The target is a flavin reductase family protein from Hyphomicrobiales. Its site combines a strand available for backbone pairing, nearby aromatic and arginine side chains, and a proline-rich loop.

Target sequence: MNVSIPPEINPRLFRRVMGRFASGVTVITAEDAGESRGMTASAFMSGSLAPPLCVVSVAKRARMHALLQRSRFIGVSILAEGQEALSEHFAGRPVPGLLPAFVRIGPAPLLADASARIAAEIEARHDCGDHTLIVAHILHMDCDDRPPLLYHAGRYAELAEHAGGQDAPVPAFW

Starting minibinder, 67 residues: MWQVAFRELDSDSDDETELELDDDELRALLDALDPDANSLWSQRDGVQVIDVEAELDGRRYEFRLRQ

Predicted structure:
């Protein structure tokens, strides 16, 4: 009797399929030894309303991962439409002359210019294969009304006008 | 001009090479790297440093970029 081992998922197919799920773009930040550190990330989600939690999935091989394993606090800055350069800058493709401005809201550095900002205390770290899920308790959040920078199918995108003239029902899960 | 320091990872040598690149040369370098290259942005005392770990021609490198 043979136990069939399923074929491994092709990494290109994995990225292609996951990329169909459009997301915003974030810059994840933390402070280490008086230095601000940051990385562009799209694997962000709300986790809970009561208590207020958010979740970030960070690859174990990422340089930011080691920092976040010893950090108490994390910042999440959600980028607005038109901030592709800032996204690239924090993704290892620096933009000439760009010096990001930060504000300090509580213990986490946050981008001064972002559509939404979250400062949180890391509450739990869960092994997730080649990633760690970081669960953080939200201490501060704010936002403005700008449309978001979107990421879809490996490309930046912008929100089109909402369809129709009536609000669509949405799942009520917070 | 960008100050670019790099070294090969997984080598017996800790040799580091330094280059100066203009904007177009840096863009060409970064375009040759894996788009999902492992990176980290840092700032201390107003000085930015971007670390990029990536494969180039089958060998792994760490690049440290400063403008």
């Amino acid at each position: 009797m043979n136990v069939s081992i399923p074929p491994e998922i092709n990494p290109r197919l994995f990225r292609r399929v996951m990329g169909r799920f459009a997301s915003g773009v974030t810059v994840i930040t933390a402070e280490d030894a008086g230095e601000s550190r940051g990385m562009t990330a799209s694997a962000f989600m709300s986790g809970s309303l009561a208590p207020p939690l958010c979740v970030v999935s960070v690859a174990k091989r990422a340089r930011m991962h080691a920092l976040l394993q010893r950090s108490r606090f994390i910042g999440v800055s959600i980028l607005a439409e038109g901030q592709e350069a800032l996204s690239e800058h924090f993704a290892g493709r620096p933009v000439p002359g760009l010096l990001p401005a930060f504000v300090r809201i509580g213990p986490a550095p946050l981008l001064a210019d972002a559509s939404a900002r979250i400062a949180a205390e890391i509450e739990a770290r869960h092994d997730c294969g080649d990633h760690t899920l970081i669960v953080a308790h939200i201490l501060h959040m704010d936002c403005d009304d700008r449309p978001p920078l979107l990421y879809h199918a490996g490309r930046y995108a912008e929100l089109a006008e909402h369809a129709g003239g009536q609000d669509a029902p949405v799942p009520a899960f917070w | 001009m960008w100050q670019v320091a790099f070294r090969e990872l997984d080598s017996d040598s800790d040799d580091e090479t330094e280059l100066e690149l203009d904007d177009d040369e840096l863009r060409a370098l970064l375009d040759a790297l894996d788009p999902d290259a492992n990176s980290l942005w840092s700032q201390r005392d107003g000085v930015q440093v971007i670390d990029v770990e990536a494969e180039l021609d089958g060998r792994r490198y760490e690049f440290r970029l400063r403008q």

All structures and outcomes here are computed predictions, untested by experiment. Initially, binder Trp41 and Gln43, in the third strand, pair with the backbone of target Gly38 and Ser36, while the binder's helix meets the target loop at Arg93 and Pro96. Each variant is made from, and compared with, the current lead, beginning with this design.

The predicted binding outlook for L30F with L40V is strongly negative. In the current lead, binder Leu30 rests against target Arg93 from the helix, and binder Leu40 meets target Arg37, Arg63 and Met64 from the third strand. The variant cannot be placed reliably, so its contacts offer no explanation.

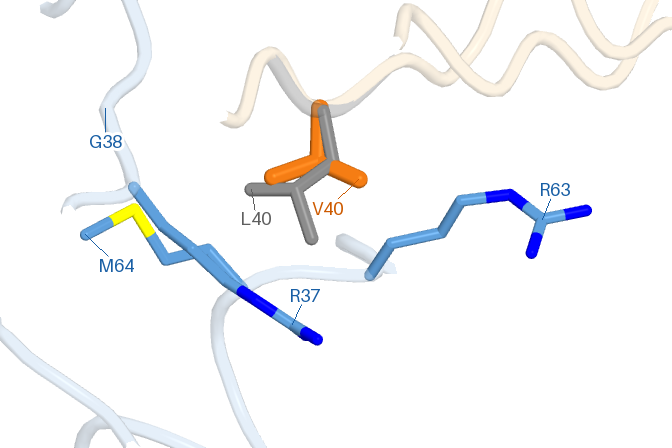
L40V beside target Arg37, Arg63 and Met64, with the old side chain gray, the new one orange and target residues blue. Throughout, dashed lines are the polar contacts of just the one model drawn; some don't hold up in repeat predictions, and the text doesn't count them.

Were the binder to take on L40T and E62I, the expected result would be a large loss of binding. Binder Thr40 still reaches target Arg37 but not Arg63 or Met64, and binder Ile62, in the fifth strand, replaces a salt bridge to target Arg63 with simple packing. Reduced nonpolar coverage and the missing charge may both contribute.

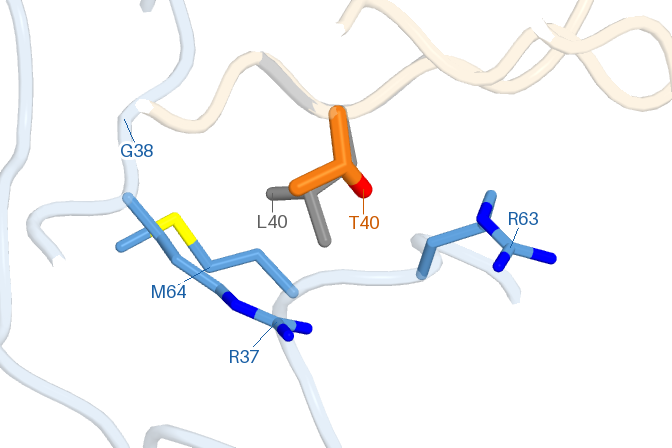
L40T near target Arg37, Arg63 and Met64.

The variant carrying R44A and Q48N registers a sharp drop in predicted affinity. In the current lead, binder Arg44 forms a salt bridge with target Glu35 and bonds to the Ala33 backbone, while binder Gln48, on the next strand, hydrogen-bonds to target His89 and the Leu98 backbone. Shorter side chains might not span these gaps, although no dependable pose confirms this.

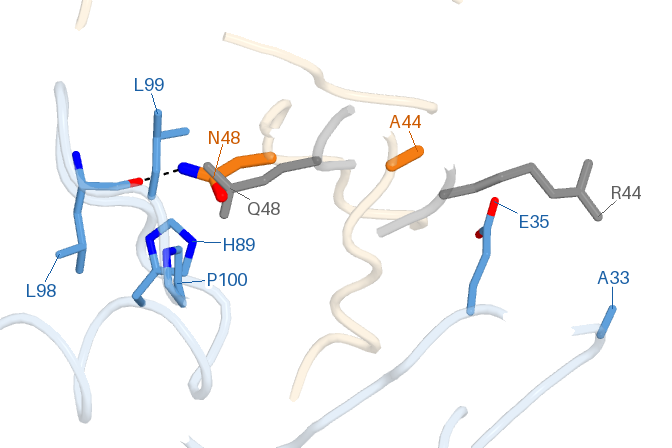
R44A and Q48N with target Ala33, Glu35, His89 and Leu98.

Within the binder, the L40I and D51E substitutions increase predicted affinity for the target. Binder Ile40 preserves leucine's packing against target Arg37, Arg63 and Met64. In the fourth strand, binder Asp51 only grazes target Arg63, whereas the longer glutamate forms a salt bridge, a plausible source of the gain. Both substitutions are carried forward.

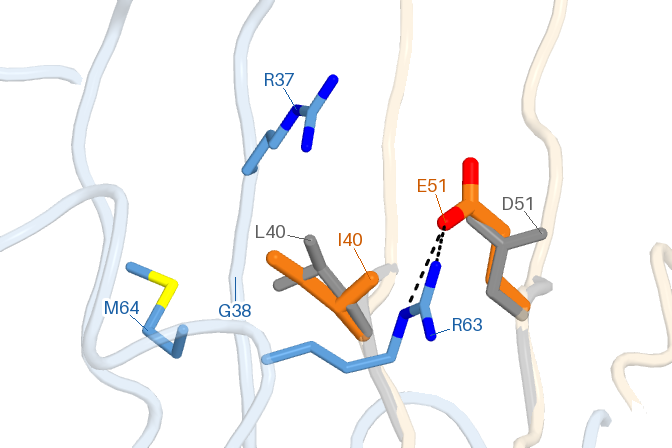
L40I and D51E beside target Arg37, Arg63 and Met64.

In the W2E and R44N variant, the modelled association is much weaker than in the current lead. Beforehand, binder Trp2 in the first strand covers target Pro94 and Pro96, and binder Arg44 lies against target Glu35. Losing an aromatic face and a complementary charge could both be costly, but the new geometry is too uncertain to tell.

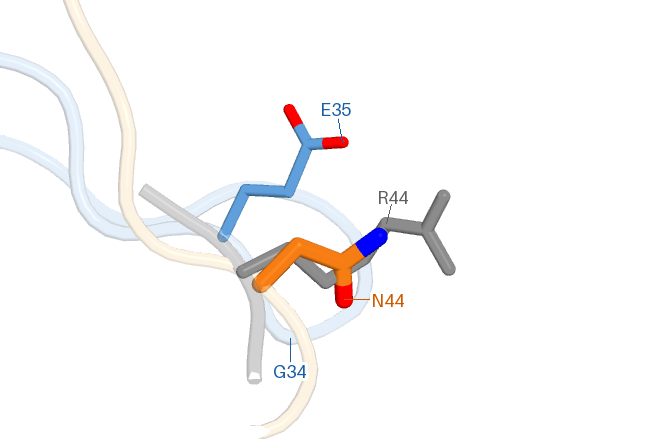
R44N next to target Gly34 and Glu35.

For L30V with W41F, the computed binding outlook is positive. Binder Val30 contacts target Pro94 as well as Arg93. Binder Phe41 keeps the backbone bond to target Gly38 and the packing with Phe90, Pro100 and Phe102, exchanging Ser36 and Arg37 for His89. Nearby, binder Gln43 gains contact with target Leu99 and the Pro100 backbone. The smaller side chains may let the surfaces settle together, and both enter the current lead.

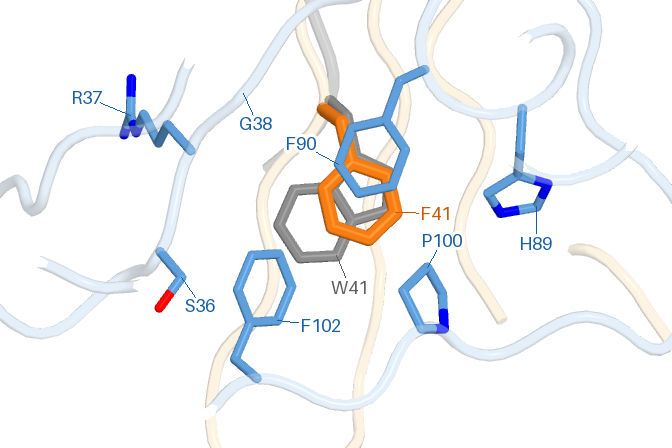
W41F among target His89, Phe90, Pro100 and Phe102.

Adopting F41A and L65F would be expected to weaken binding greatly. Binder Ala41 retains the backbone pairing and touches target Phe90, but loses His89, Pro100 and Phe102. Binder Phe65, in the fifth strand, meets target Pro94 as leucine does, so the vacated aromatic pocket is the likelier cause.

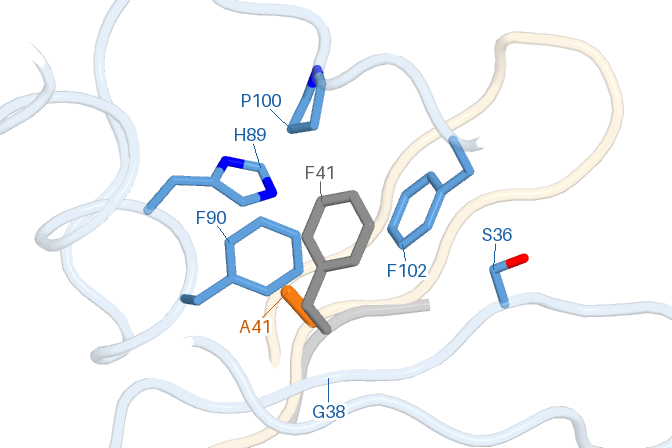
F41A with target Gly38, His89, Phe90 and Phe102.

Predicted affinity falls steeply with I50Y and E62D. In the fourth strand, binder Tyr50 keeps isoleucine's contacts with target His89 and Pro94 and adds hydrogen bonds to His89. Binder Asp62 retains the salt bridge to target Arg63 without the packing. Elsewhere, binder Glu53 loses target Arg63, and binder Ser39 loses its bond to target Gly92. These losses may outweigh the new contacts.

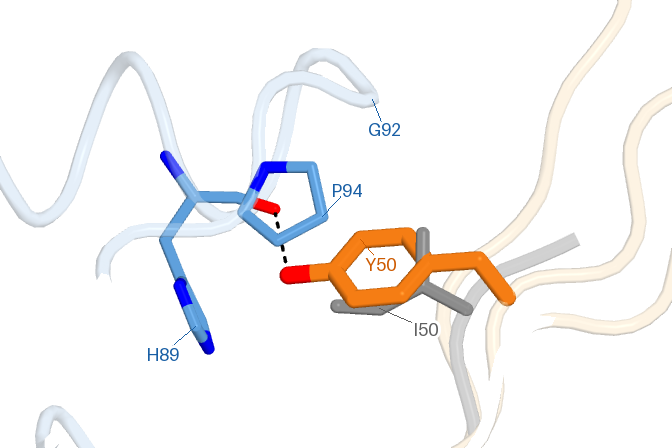
I50Y beside target His89, Gly92 and Pro94.

Introducing D23Y and Q43L greatly decreases the binder's computed affinity. In the current lead, binder Asp23 in the helix touches target Pro96, and binder Gln43 lies against target Leu99 and Phe102 while bonding to the Pro100 backbone. Leucine cannot supply that side-chain hydrogen bond, but without a trustworthy pose the cause stays open.

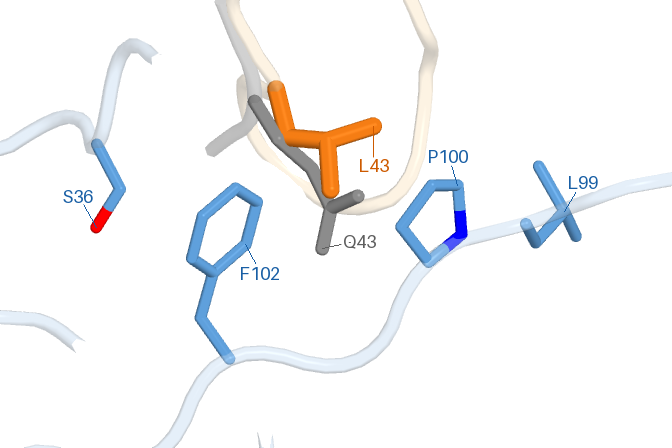
Q43L near target Ser36, Leu99, Pro100 and Phe102.

With F41W and I50V, the target is predicted to be held far more weakly than by the current lead. Binder Trp41 returns to target Ser36 and Arg37, and binder Val50 meets target Gly92 and Pro94. Neither position now touches target His89, and binder Gln43 loses target Leu99 and Pro100. This is consistent with a preference for phenylalanine, although the reversal is not tested alone.

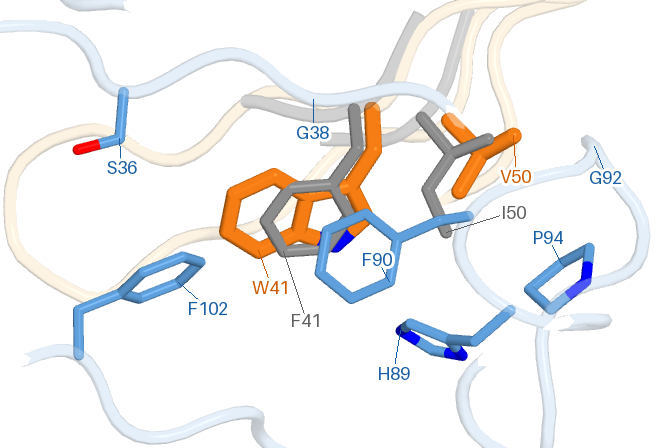
F41W and I50V with target Ser36, His89, Phe90 and Pro94.

The modelled outlook for L26F with F41H is strongly unfavorable. Binder Phe26, in the helix, adds target Pro96 to the existing Pro94 contact. Binder His41 keeps most of phenylalanine's partners but loses target His89. A smaller, more polar ring may suit this largely nonpolar pocket poorly, though the bulkier helix residue could also contribute.

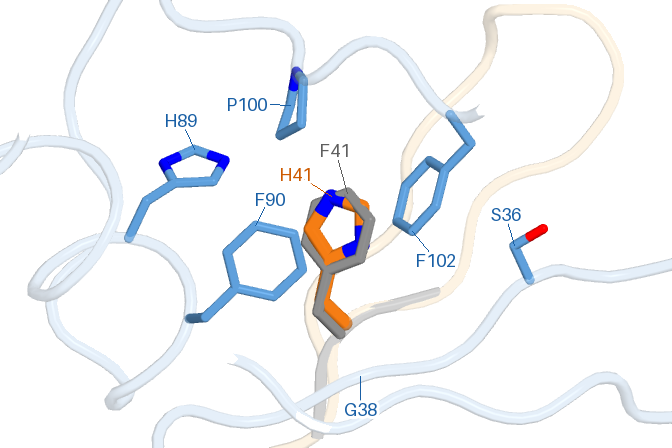
F41H among target His89, Phe90, Pro100 and Phe102.

Were the binder to acquire Q43R and G46L, a large loss of binding would be predicted. The first substitution removes the binder amide that bonds to target Pro100; the second replaces a binder loop glycine lying at the fringe of target Leu99. Crowding or reduced loop flexibility is conceivable, but no reliable arrangement of the complex emerges.

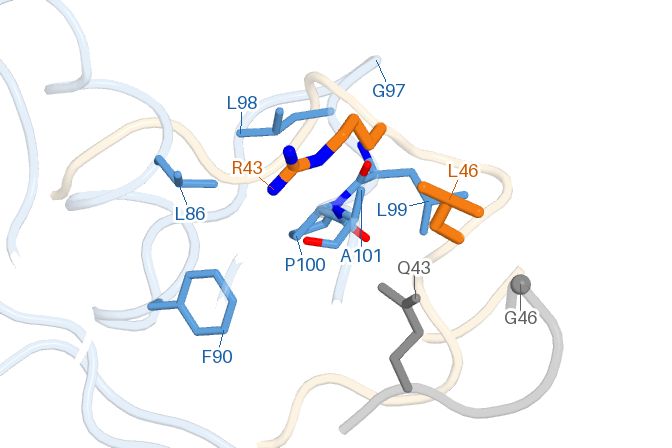
Q43R and G46L, laid onto the earlier design's pose, near target Phe90, Leu99 and Pro100.

The P35V and L65F variant registers a rise in predicted affinity. In the loop after the helix, binder Val35 packs against target Gly92 and Arg93, replacing proline's backbone hydrogen bond to Arg93, and neighboring binder Asp36 gains a salt bridge to target Arg61. Binder Phe65 maintains contact with target Pro94. Relaxing the loop may help, though the two effects are not separated. Both substitutions are retained.

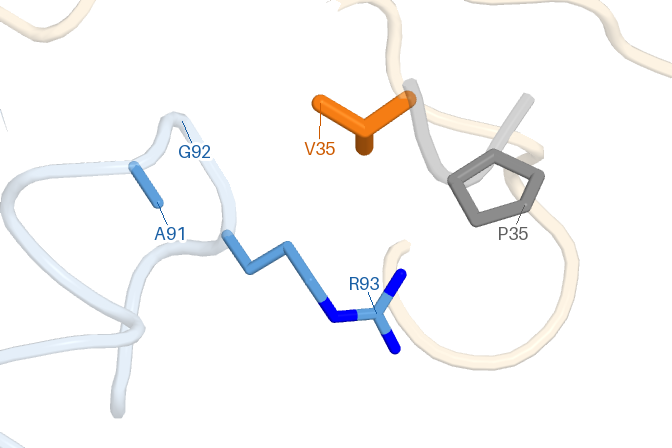
P35V beside target Ala91, Gly92 and Arg93.

Within the binder, R27K and I40M leave computed affinity essentially unaltered. Binder Lys27, in the helix, largely withdraws from target Pro96, which arginine contacts, while binder Met40 covers target Arg37, Arg63 and Met64 just as isoleucine does. This patch appears to accept several sizeable nonpolar side chains. Neither substitution is kept.

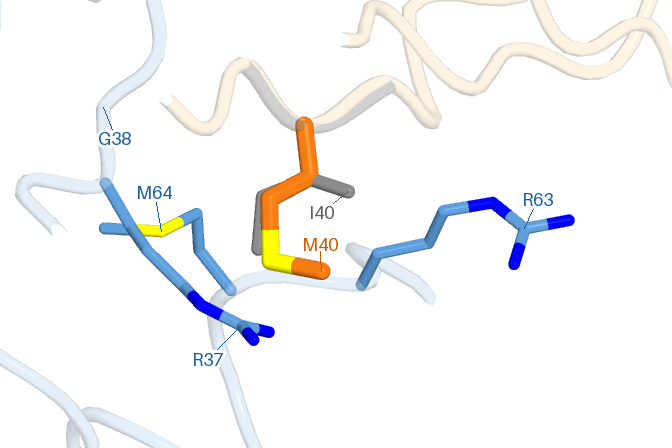
I40M against target Arg37, Arg63 and Met64.

In the S39Y and Q48V variant, predicted binding is much weaker than in the current lead. In the third strand, binder Tyr39 fills space against target Met39, Phe90, Ala91 and Gly92 that serine only skirts. However, binder Val48 gives up target His89, Leu98 and Leu99, and binder Asn38 and Gln43 lose hydrogen bonds to the target backbone. The added packing apparently cannot offset these losses, and may itself displace neighbors.

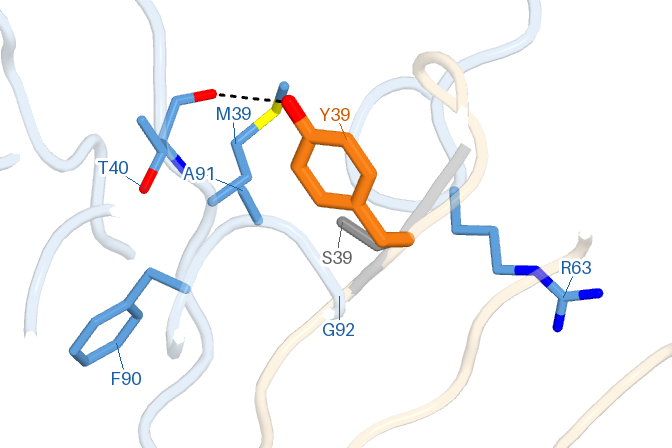
S39Y with target Met39, Thr40, Phe90 and Gly92.

The best design overall carries L30V, P35V, L40I, W41F, D51E and L65F. It is predicted to bind far better than the starting design, with a confidently modelled interface.

Final sequence: MWQVAFRELDSDSDDETELELDDDELRALVDALDVDANSIFSQRDGVQVIEVEAELDGRRYEFRFRQ

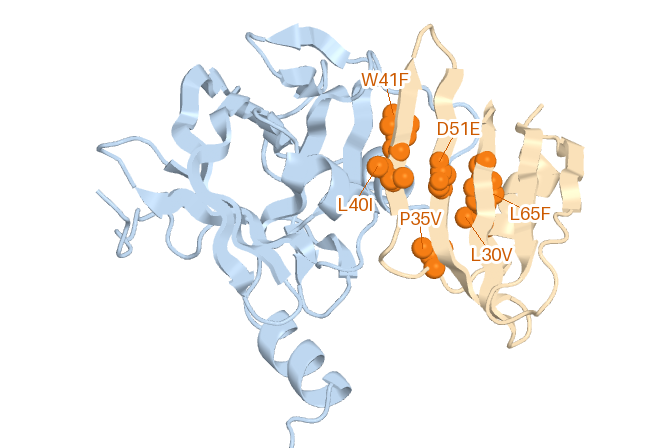
The whole final complex, with the target pale blue, the binder pale orange and side chains that differ from the start as orange spheres.

The predictions favor a binder strand that pairs with target Gly38 and Ser36 through binder positions 41 and 43. Because substitutions come in pairs, individual preferences remain inferences. Binder position 41 appears best served by phenylalanine, set among target His89, Phe90, Pro100 and Phe102, and position 40 by isoleucine, leucine or methionine. Binder amides Asn38, Gln43 and Gln48 supply hydrogen bonds to the target backbone, and binder Arg44 faces target Glu35. Glutamates at binder positions 51, 53 and 62 complement target Arg63, while nonpolar binder Trp2, Val30, Val35, Ile50 and Phe65 cover the target loop from Gly92 to Pro94.

The predictions disfavor variants with alanine or histidine at binder position 41, threonine or valine at 40, or replacements at 43, 44, 48 or 62. Variants with tyrosine at 39 or 50 also fare poorly despite added local contacts, which suggests that extra bulk is best avoided where it comes with the loss of existing hydrogen bonds or salt bridges.